# Side-chain changes in a minibinder against Smg

A tryptophan on one helix of the target, the Smg homolog from Pseudomonadota, marked a site where aromatic side chains lay among acidic ones.

Target sequence: MKQHMMDVLVYVFENYMTEQYNLKKSGHRQLIINGLQQIGFHPGLIEEALLWLQQVSRTSDDLIQQSASGLRYYSQKEQQILGYEGIEFIDYLMAQHILDNHSRELLIDGLLYLKADNIEVDDLQWLALIILFSQPDQEQAFVDLERLLFDPTEIREH

Starting minibinder, 65 residues: MSKRDQILVINMEHSAELIRYAARNGMPRKELYRALYLIWRIVRRNDDPEEVEEKLEALLAEVQS

In silico complex, binder last:
Amino acid sequence: MKQHMMDVLVYVFENYMTEQYNLKKSGHRQLIINGLQQIGFHPGLIEEALLWLQQVSRTSDDLIQQSASGLRYYSQKEQQILGYEGIEFIDYLMAQHILDNHSRELLIDGLLYLKADNIEVDDLQWLALIILFSQPDQEQAFVDLERLLFDPTEIREH
Amino acid sequence: MSKRDQILVINMEHSAELIRYAARNGMPRKELYRALYLIWRIVRRNDDPEEVEEKLEALLAEVQS
Repeated sequence: MKQHMMDVLVYVFENYMTEQYNLKKSGHRQLIINGLQQIGFHPGLIEEALLWLQQVSRTSDDLIQQSASGLRYYSQKEQQILGYEGIEFIDYLMAQHILDNHSRELLIDGLLYLKADNIEVDDLQWLALIILFSQPDQEQAFVDLERLLFDPTEIREH
Repeated sequence: MSKRDQILVINMEHSAELIRYAARNGMPRKELYRALYLIWRIVRRNDDPEEVEEKLEALLAEVQS
């Protein structure tokens, strides 16, 4: 059985991070847990994913320490987790004004919280989408990232 | 049951089927996540449960072919 933390995060995003449901509303958390368990996700994985979502959904600047300069220096641990390609991707999103200093630091802190040894660029792309969607003032950044990652015209509407 | 509740149930059923299909068939995570994203967009853009179900069935058929 192939169960990844990202499977849980994407499923929660897709099913429960809509206008109708919110992780902070009373009762929604248990509904999500029950649904994920019925699919067959391991309870420990579910708990870790929901804790991650709670951590990166915070909007308080006082919780996240960040550099005010435009140039960001990555620690050895951050370089190990992100790799050359991950850092290039983050720097690219900064250059495109899709990430700002705040959202970049949320992304990096979220990765450190996952304690992952190796993150693929595809996983990083999804984490960025989820974080931007979770932030109230990042709607345009989310749309810009969505457009960058997916061709909006690939989805036909009627 | 409200139309939005019907859509939630349809969404949950099709998303769960897709995840189970992906696990059984070794579907690459990138393809799974893109398909889940497409479900998310269909669900957000439609208020008619019958239209949602039709579009999700077509999507899953395409993915599983």

That tryptophan, target W126, met Y33 and Y37 from the binder's second helix, while the first helix lay near target Y11, E14 and I39. All structures were predicted, and every effect came from comparing computed interface scores rather than from measurement. A script chose each change and applied it to the incumbent, the best design up to that point.

## 1. K55V

K55V was a poorer predicted binder than the starting design. K55, on the binder's third helix, had rested against H158, the target's last residue. With valine, the binder could not be placed reliably. A short, branched side chain may have lacked the reach of lysine, although this contact alone explained little.

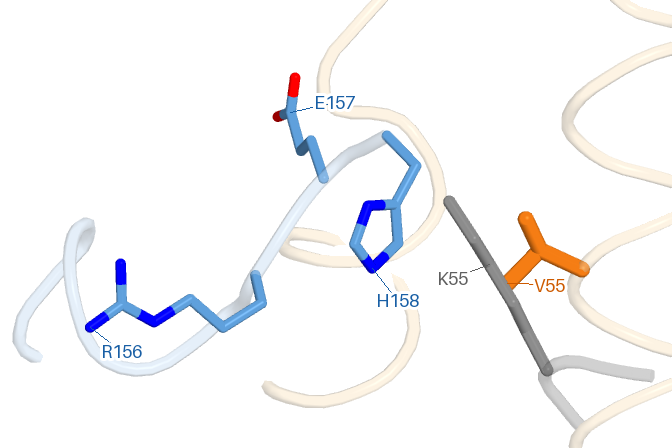
K55V overlaid on the earlier pose near target R156, E157 and H158, with the old side chain gray, the new one orange and target residues blue. Only one of the repeated predictions is pictured each time, with dashes for its possible hydrogen bonds; a bond that most other predictions lack is treated as absent in the text.

## 2. A16L

A16L was predicted to bind far worse than the incumbent. The alanine, on the first helix, had sat against target I39, and the mutant had no dependable docked position. Leucine kept the nonpolar character but probably needed more room than the methyl group had occupied.

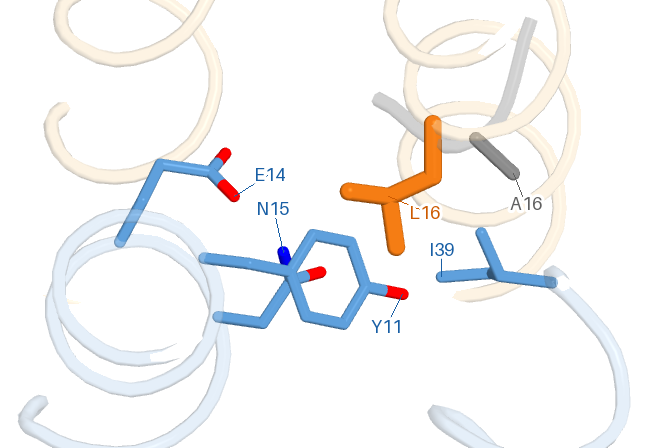
A16L overlaid on the earlier pose, with target Y11, E14, N15 and I39.

## 3. L36R

L36R was predicted to be strongly deleterious. On the second helix, L36 had made a hydrophobic contact with target V10, and arginine left the arrangement of the complex uncertain. Burying a long, charged side chain against valine was a likely cost.

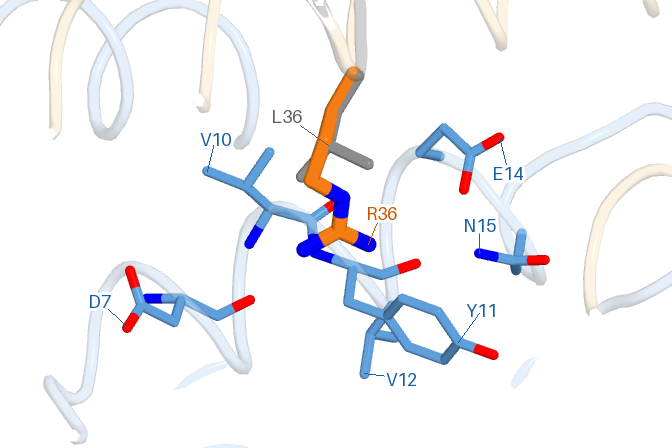
L36R superimposed on the earlier pose beside target D7, V10, Y11 and E14.

## 4. S15M

The S15M mutant scored below the incumbent. S15, on the first helix, had touched target Y11 and hydrogen-bonded to target E14. Methionine added length and removed the hydroxyl, either of which could explain why no reliable binding geometry emerged.

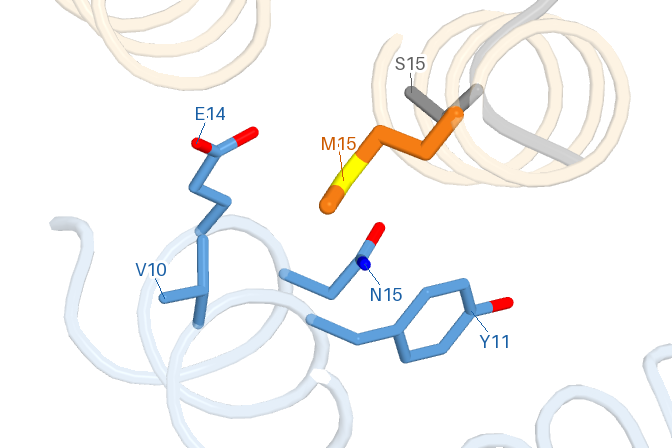
S15M with target V10, Y11, E14 and N15.

## 5. I19M

I19M was a better predicted binder and became the incumbent. I19, on the first helix, had occupied a hydrophobic patch formed by target Y11, I39 and F41. Methionine retained these partners and also reached target D7, suggesting that a flexible, unbranched chain fitted the patch more easily. The gain came despite the loss of a salt bridge between binder R41 and target E146.

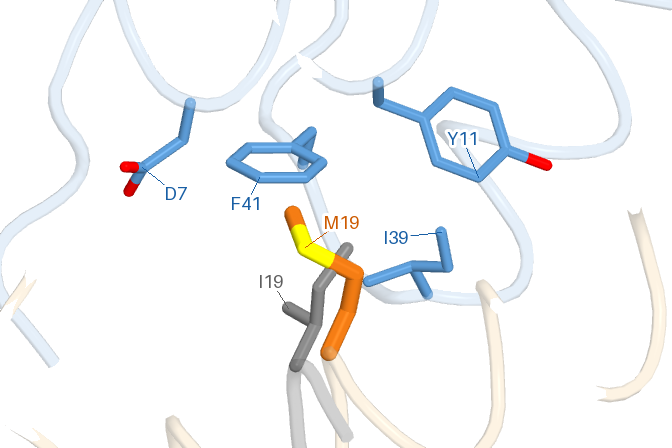
I19M among target D7, Y11, I39 and F41.

## 6. S15E

Added to I19M, S15E was expected to give a much weaker binder. In the incumbent, the serine lay against target Y11 and hydrogen-bonded to target E14 and N15. The mutant's placement was unresolved, plausibly because glutamate brought both extra bulk and a negative charge next to target E14.

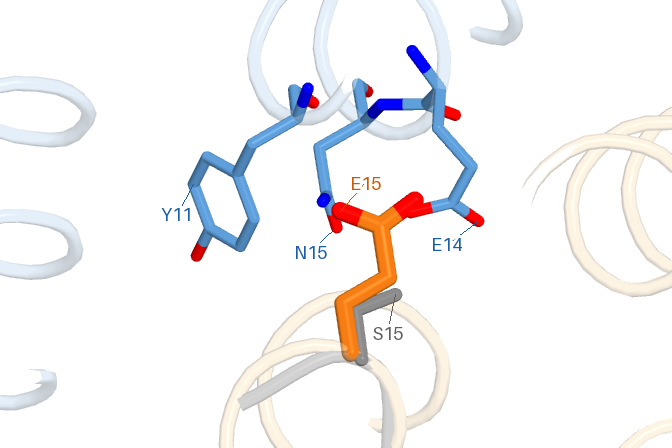
S15E overlaid on the earlier pose near target Y11, E14 and N15.

## 7. L8K

L8K was predicted to bind far better and was carried forward with I19M. L8, on the first helix, had leaned on target Y21, whereas lysine made no persistent target contact. Elsewhere, binder L36 gained contact with target Y11 as binder S15 lost it. Hydrogen bonds from binder N11 to the target E14 backbone, and from the binder M12 backbone to target N15, also disappeared.

These contacts did not readily explain so large a gain. A polar residue may have suited this edge of the interface better than leucine, letting the helices settle differently.

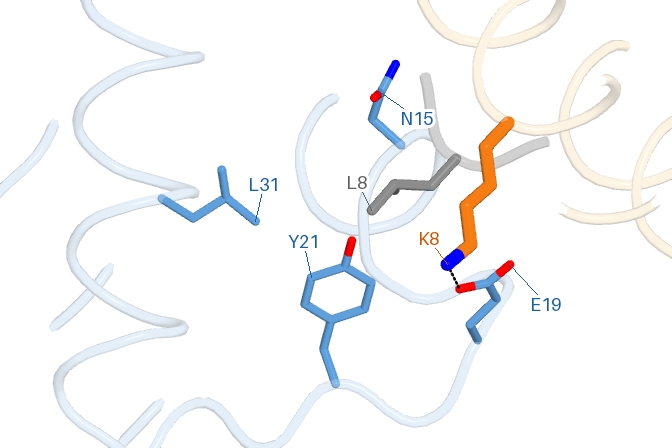
L8K with target N15, E19, Y21 and L31.

## 8. N11G

N11G was predicted to be deleterious relative to the L8K/I19M incumbent. The asparagine, on the first helix, had hydrogen-bonded to target E14, but glycine only grazed target N15. Binder S15 also lost its hydrogen bond to target E14, and binder L36 lost contact with target Y11 and E14. New packing of binder M12 against target N15 and Y16, and of binder S15 against target Y11, apparently did not compensate. Glycine may also have loosened the helix.

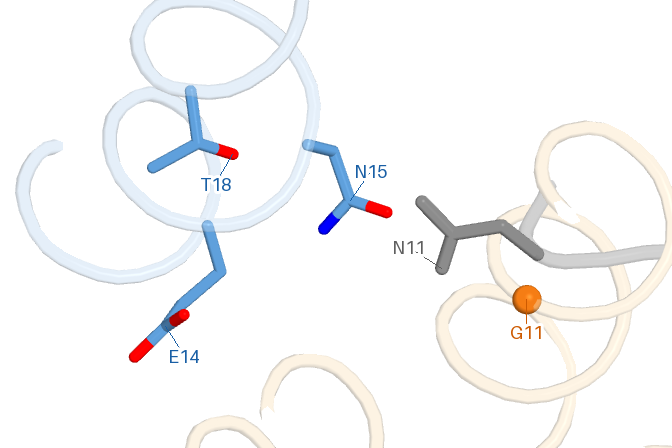
N11G beside target E14, N15 and T18.

## 9. R29P

R29P scored far below the incumbent. Near the start of the second helix, R29 had lain against target H4 and formed salt bridges with target E120 and D123. Proline kept only a marginal contact with that histidine. Binder W40 also lost contact with target F133, although binder R44 gained a salt bridge to target E146. The missing charge pairing at position 29 was a likely cause, perhaps compounded by proline's constraint on the backbone.

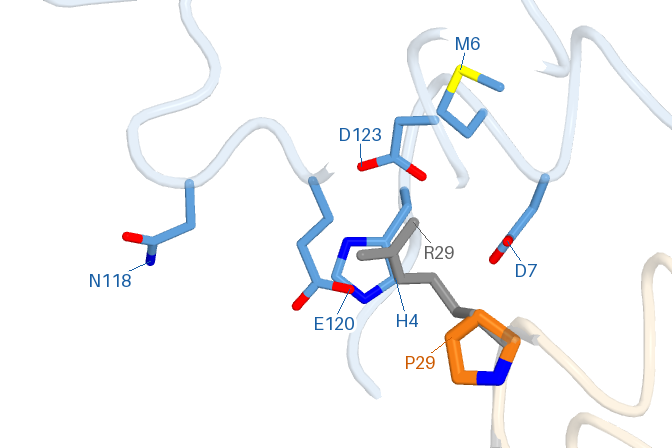
R29P with target H4, D7, E120 and D123.

## 10. N11F

The N11F mutant was a far poorer predicted binder. Phenylalanine could not reproduce the amide's hydrogen bond to target E14, and the binder had no well-defined position on the target. A large nonpolar ring was probably ill suited to this polar spot.

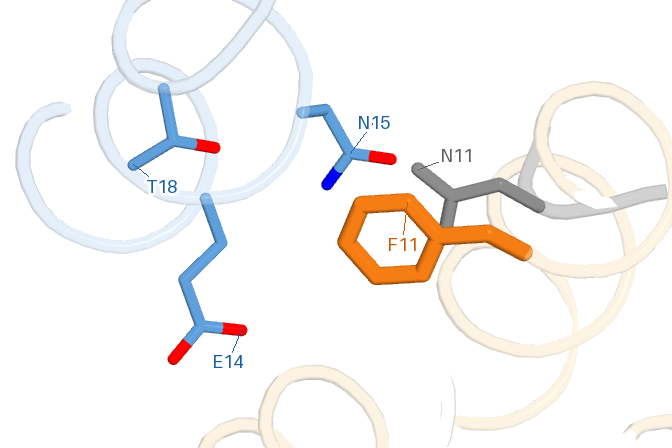
N11F near target E14, N15 and T18.

## 11. R34Y

R34Y was predicted to be beneficial, making L8K/I19M/R34Y the incumbent. R34, on the second helix, had paired with target E154 in the starting design, but by this stage it only brushed target W126 and F150. Tyrosine packed against target F150. An aromatic ring presumably matched this nonpolar surface better than a charged group that no longer had a target partner.

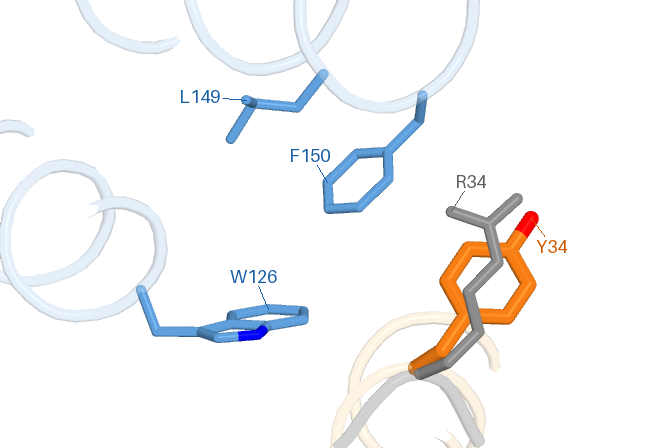
R34Y beside target W126, L149 and F150.

## 12. R29N

R29N was predicted to bind worse than the new incumbent. Arginine's contact with target H4 and salt bridge to target D123 gave way to a glancing contact with target D7. Elsewhere, binder S15 met target Y11, binder W40 hydrogen-bonded to the target M17 backbone, and binder R45 paired with target E146. These additions did not offset the loss, which suggested, as proline had, that position 29 needed length and positive charge.

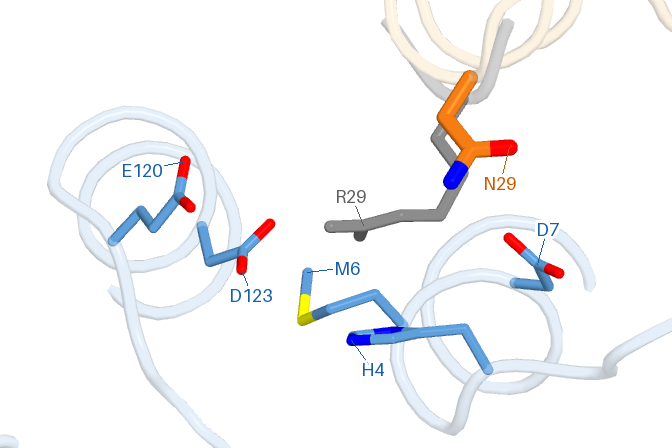
R29N with target H4, D7, E120 and D123.

## 13. S15W

S15W was expected to be a far weaker binder than the incumbent. The serine's hydrogen bond to target N15 was removed, and no trustworthy complex was obtained. The indole was probably too large for the space between the first helix and the target.

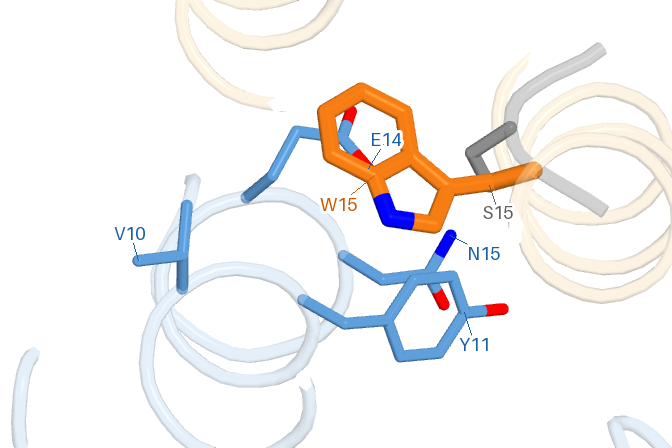
S15W superimposed on the earlier pose, with target V10, Y11, E14 and N15.

## 14. S15I

S15I scored far below the incumbent. Isoleucine could not hydrogen-bond to target N15 as serine had, and the docking was again uncertain. Methionine, glutamate, tryptophan and isoleucine differed widely in chemistry but were all larger than serine, pointing to a tight space suited to a small hydroxyl-bearing residue.

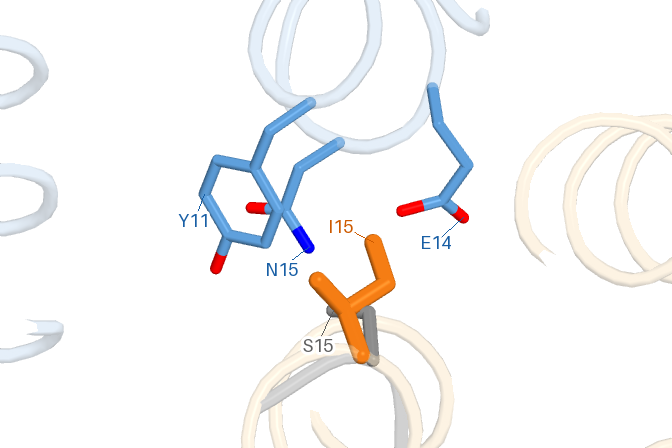
S15I overlaid on the earlier pose beside target Y11, E14 and N15.

## 15. N11Q

N11Q gave a poorer predicted binder. Glutamine retained the amide but hydrogen-bonded to the backbone of target E14 instead of its side chain. Binder S15 lost its hydrogen bond to target N15, while binder M12, S15 and A23 gained contacts with target Y16, Y11 and M1, respectively. The extra methylene appeared sufficient to disturb the local hydrogen bonding.

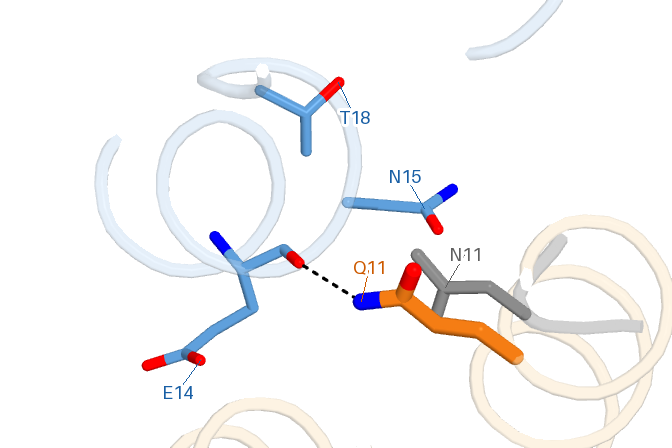
N11Q with target E14, N15 and T18.

## 16. M12E

M12E was predicted to be neutral and was not kept. M12, on the first helix, had only skimmed target N15, and glutamate made similarly faint contact with target N15 and Y16. The position probably contributed too little for the added charge to matter.

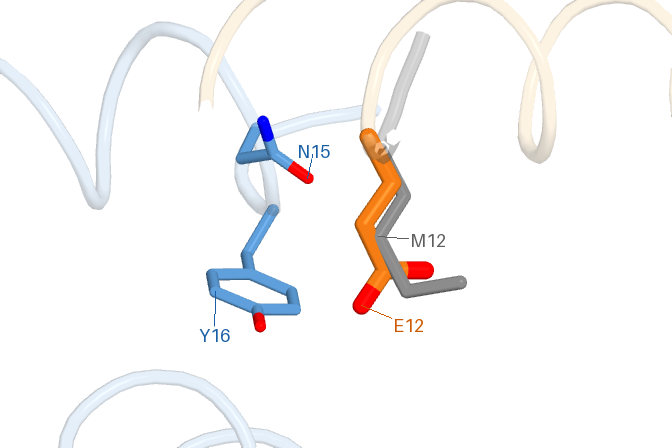
M12E near target N15 and Y16.

## 17. K8Q

K8Q scored about level with the incumbent, so lysine stayed. Where lysine had no lasting target partner, glutamine hydrogen-bonded to the target N15 backbone. The backbone of binder R4 also bonded to target Q20, and binder M12 met target Y16. The tie suggested that the earlier gain at position 8 came from exchanging leucine for a polar residue, rather than from positive charge itself.

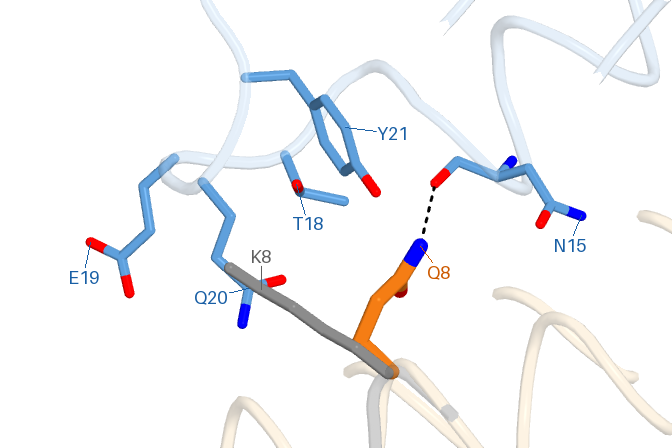
K8Q with target N15, T18, E19, Q20 and Y21.

## 18. M19R

M19R was predicted to bind far worse than the incumbent. Arginine kept methionine's contact with target Y11 but lost target I39 and F41. Binder L36 separated from target Y11 and binder I39 from target E14. The hydrogen bond from binder N11 shifted to the target E14 backbone, and binder W40 gained a bond to the target M17 backbone. A charged group was probably incompatible with the hydrophobic patch, and it may have unsettled the neighboring packing.

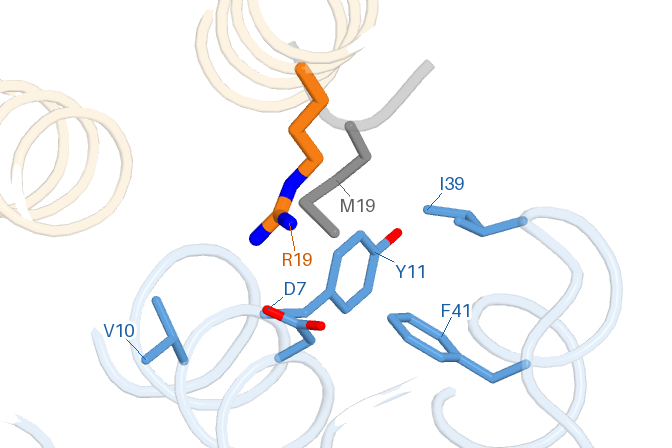
M19R among target D7, V10, Y11, I39 and F41.

## Final design and preferences of the site

The best design was L8K/I19M/R34Y, a far better predicted binder than the start, with a confidently modelled interface.

Final sequence: MSKRDQIKVINMEHSAELMRYAARNGMPRKELYYALYLIWRIVRRNDDPEEVEEKLEALLAEVQS

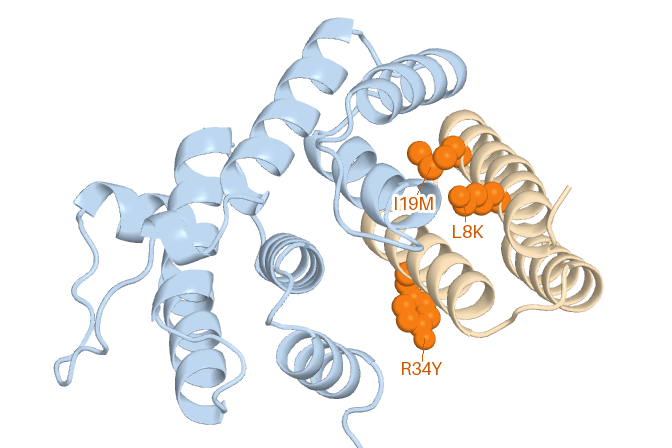
The final complex, with the target pale blue, the binder pale orange and the L8K/I19M/R34Y side chains as orange spheres.

The predictions favored an aromatic face on the binder's second helix. Binder Y33 contacted target M6, V10 and W126 and hydrogen-bonded to target D7. Binder Y37 lay against target W126 and F150 and hydrogen-bonded to target E146, while binder W40 met target F13, E14, F133 and F142. These binder residues were never varied, so their importance was inferred from contacts alone. Among the tested positions on that helix, the predictions preferred tyrosine at 34 against target F150, leucine at 36 against target V10 and Y11, and arginine at 29 within reach of target D123.

On the first helix, they favored a flexible hydrophobic methionine at 19 for the patch of target Y11, I39 and F41, and short polar side chains, N11 and S15, for target E14 and N15. Binder position 8 did better with lysine or glutamine than with leucine, and position 12 tolerated glutamate. The predictions disfavored added bulk at binder positions 15 and 16, arginine at the hydrophobic positions 19 and 36, shorter uncharged residues at 29 and 55, and every tested replacement of the asparagine at 11.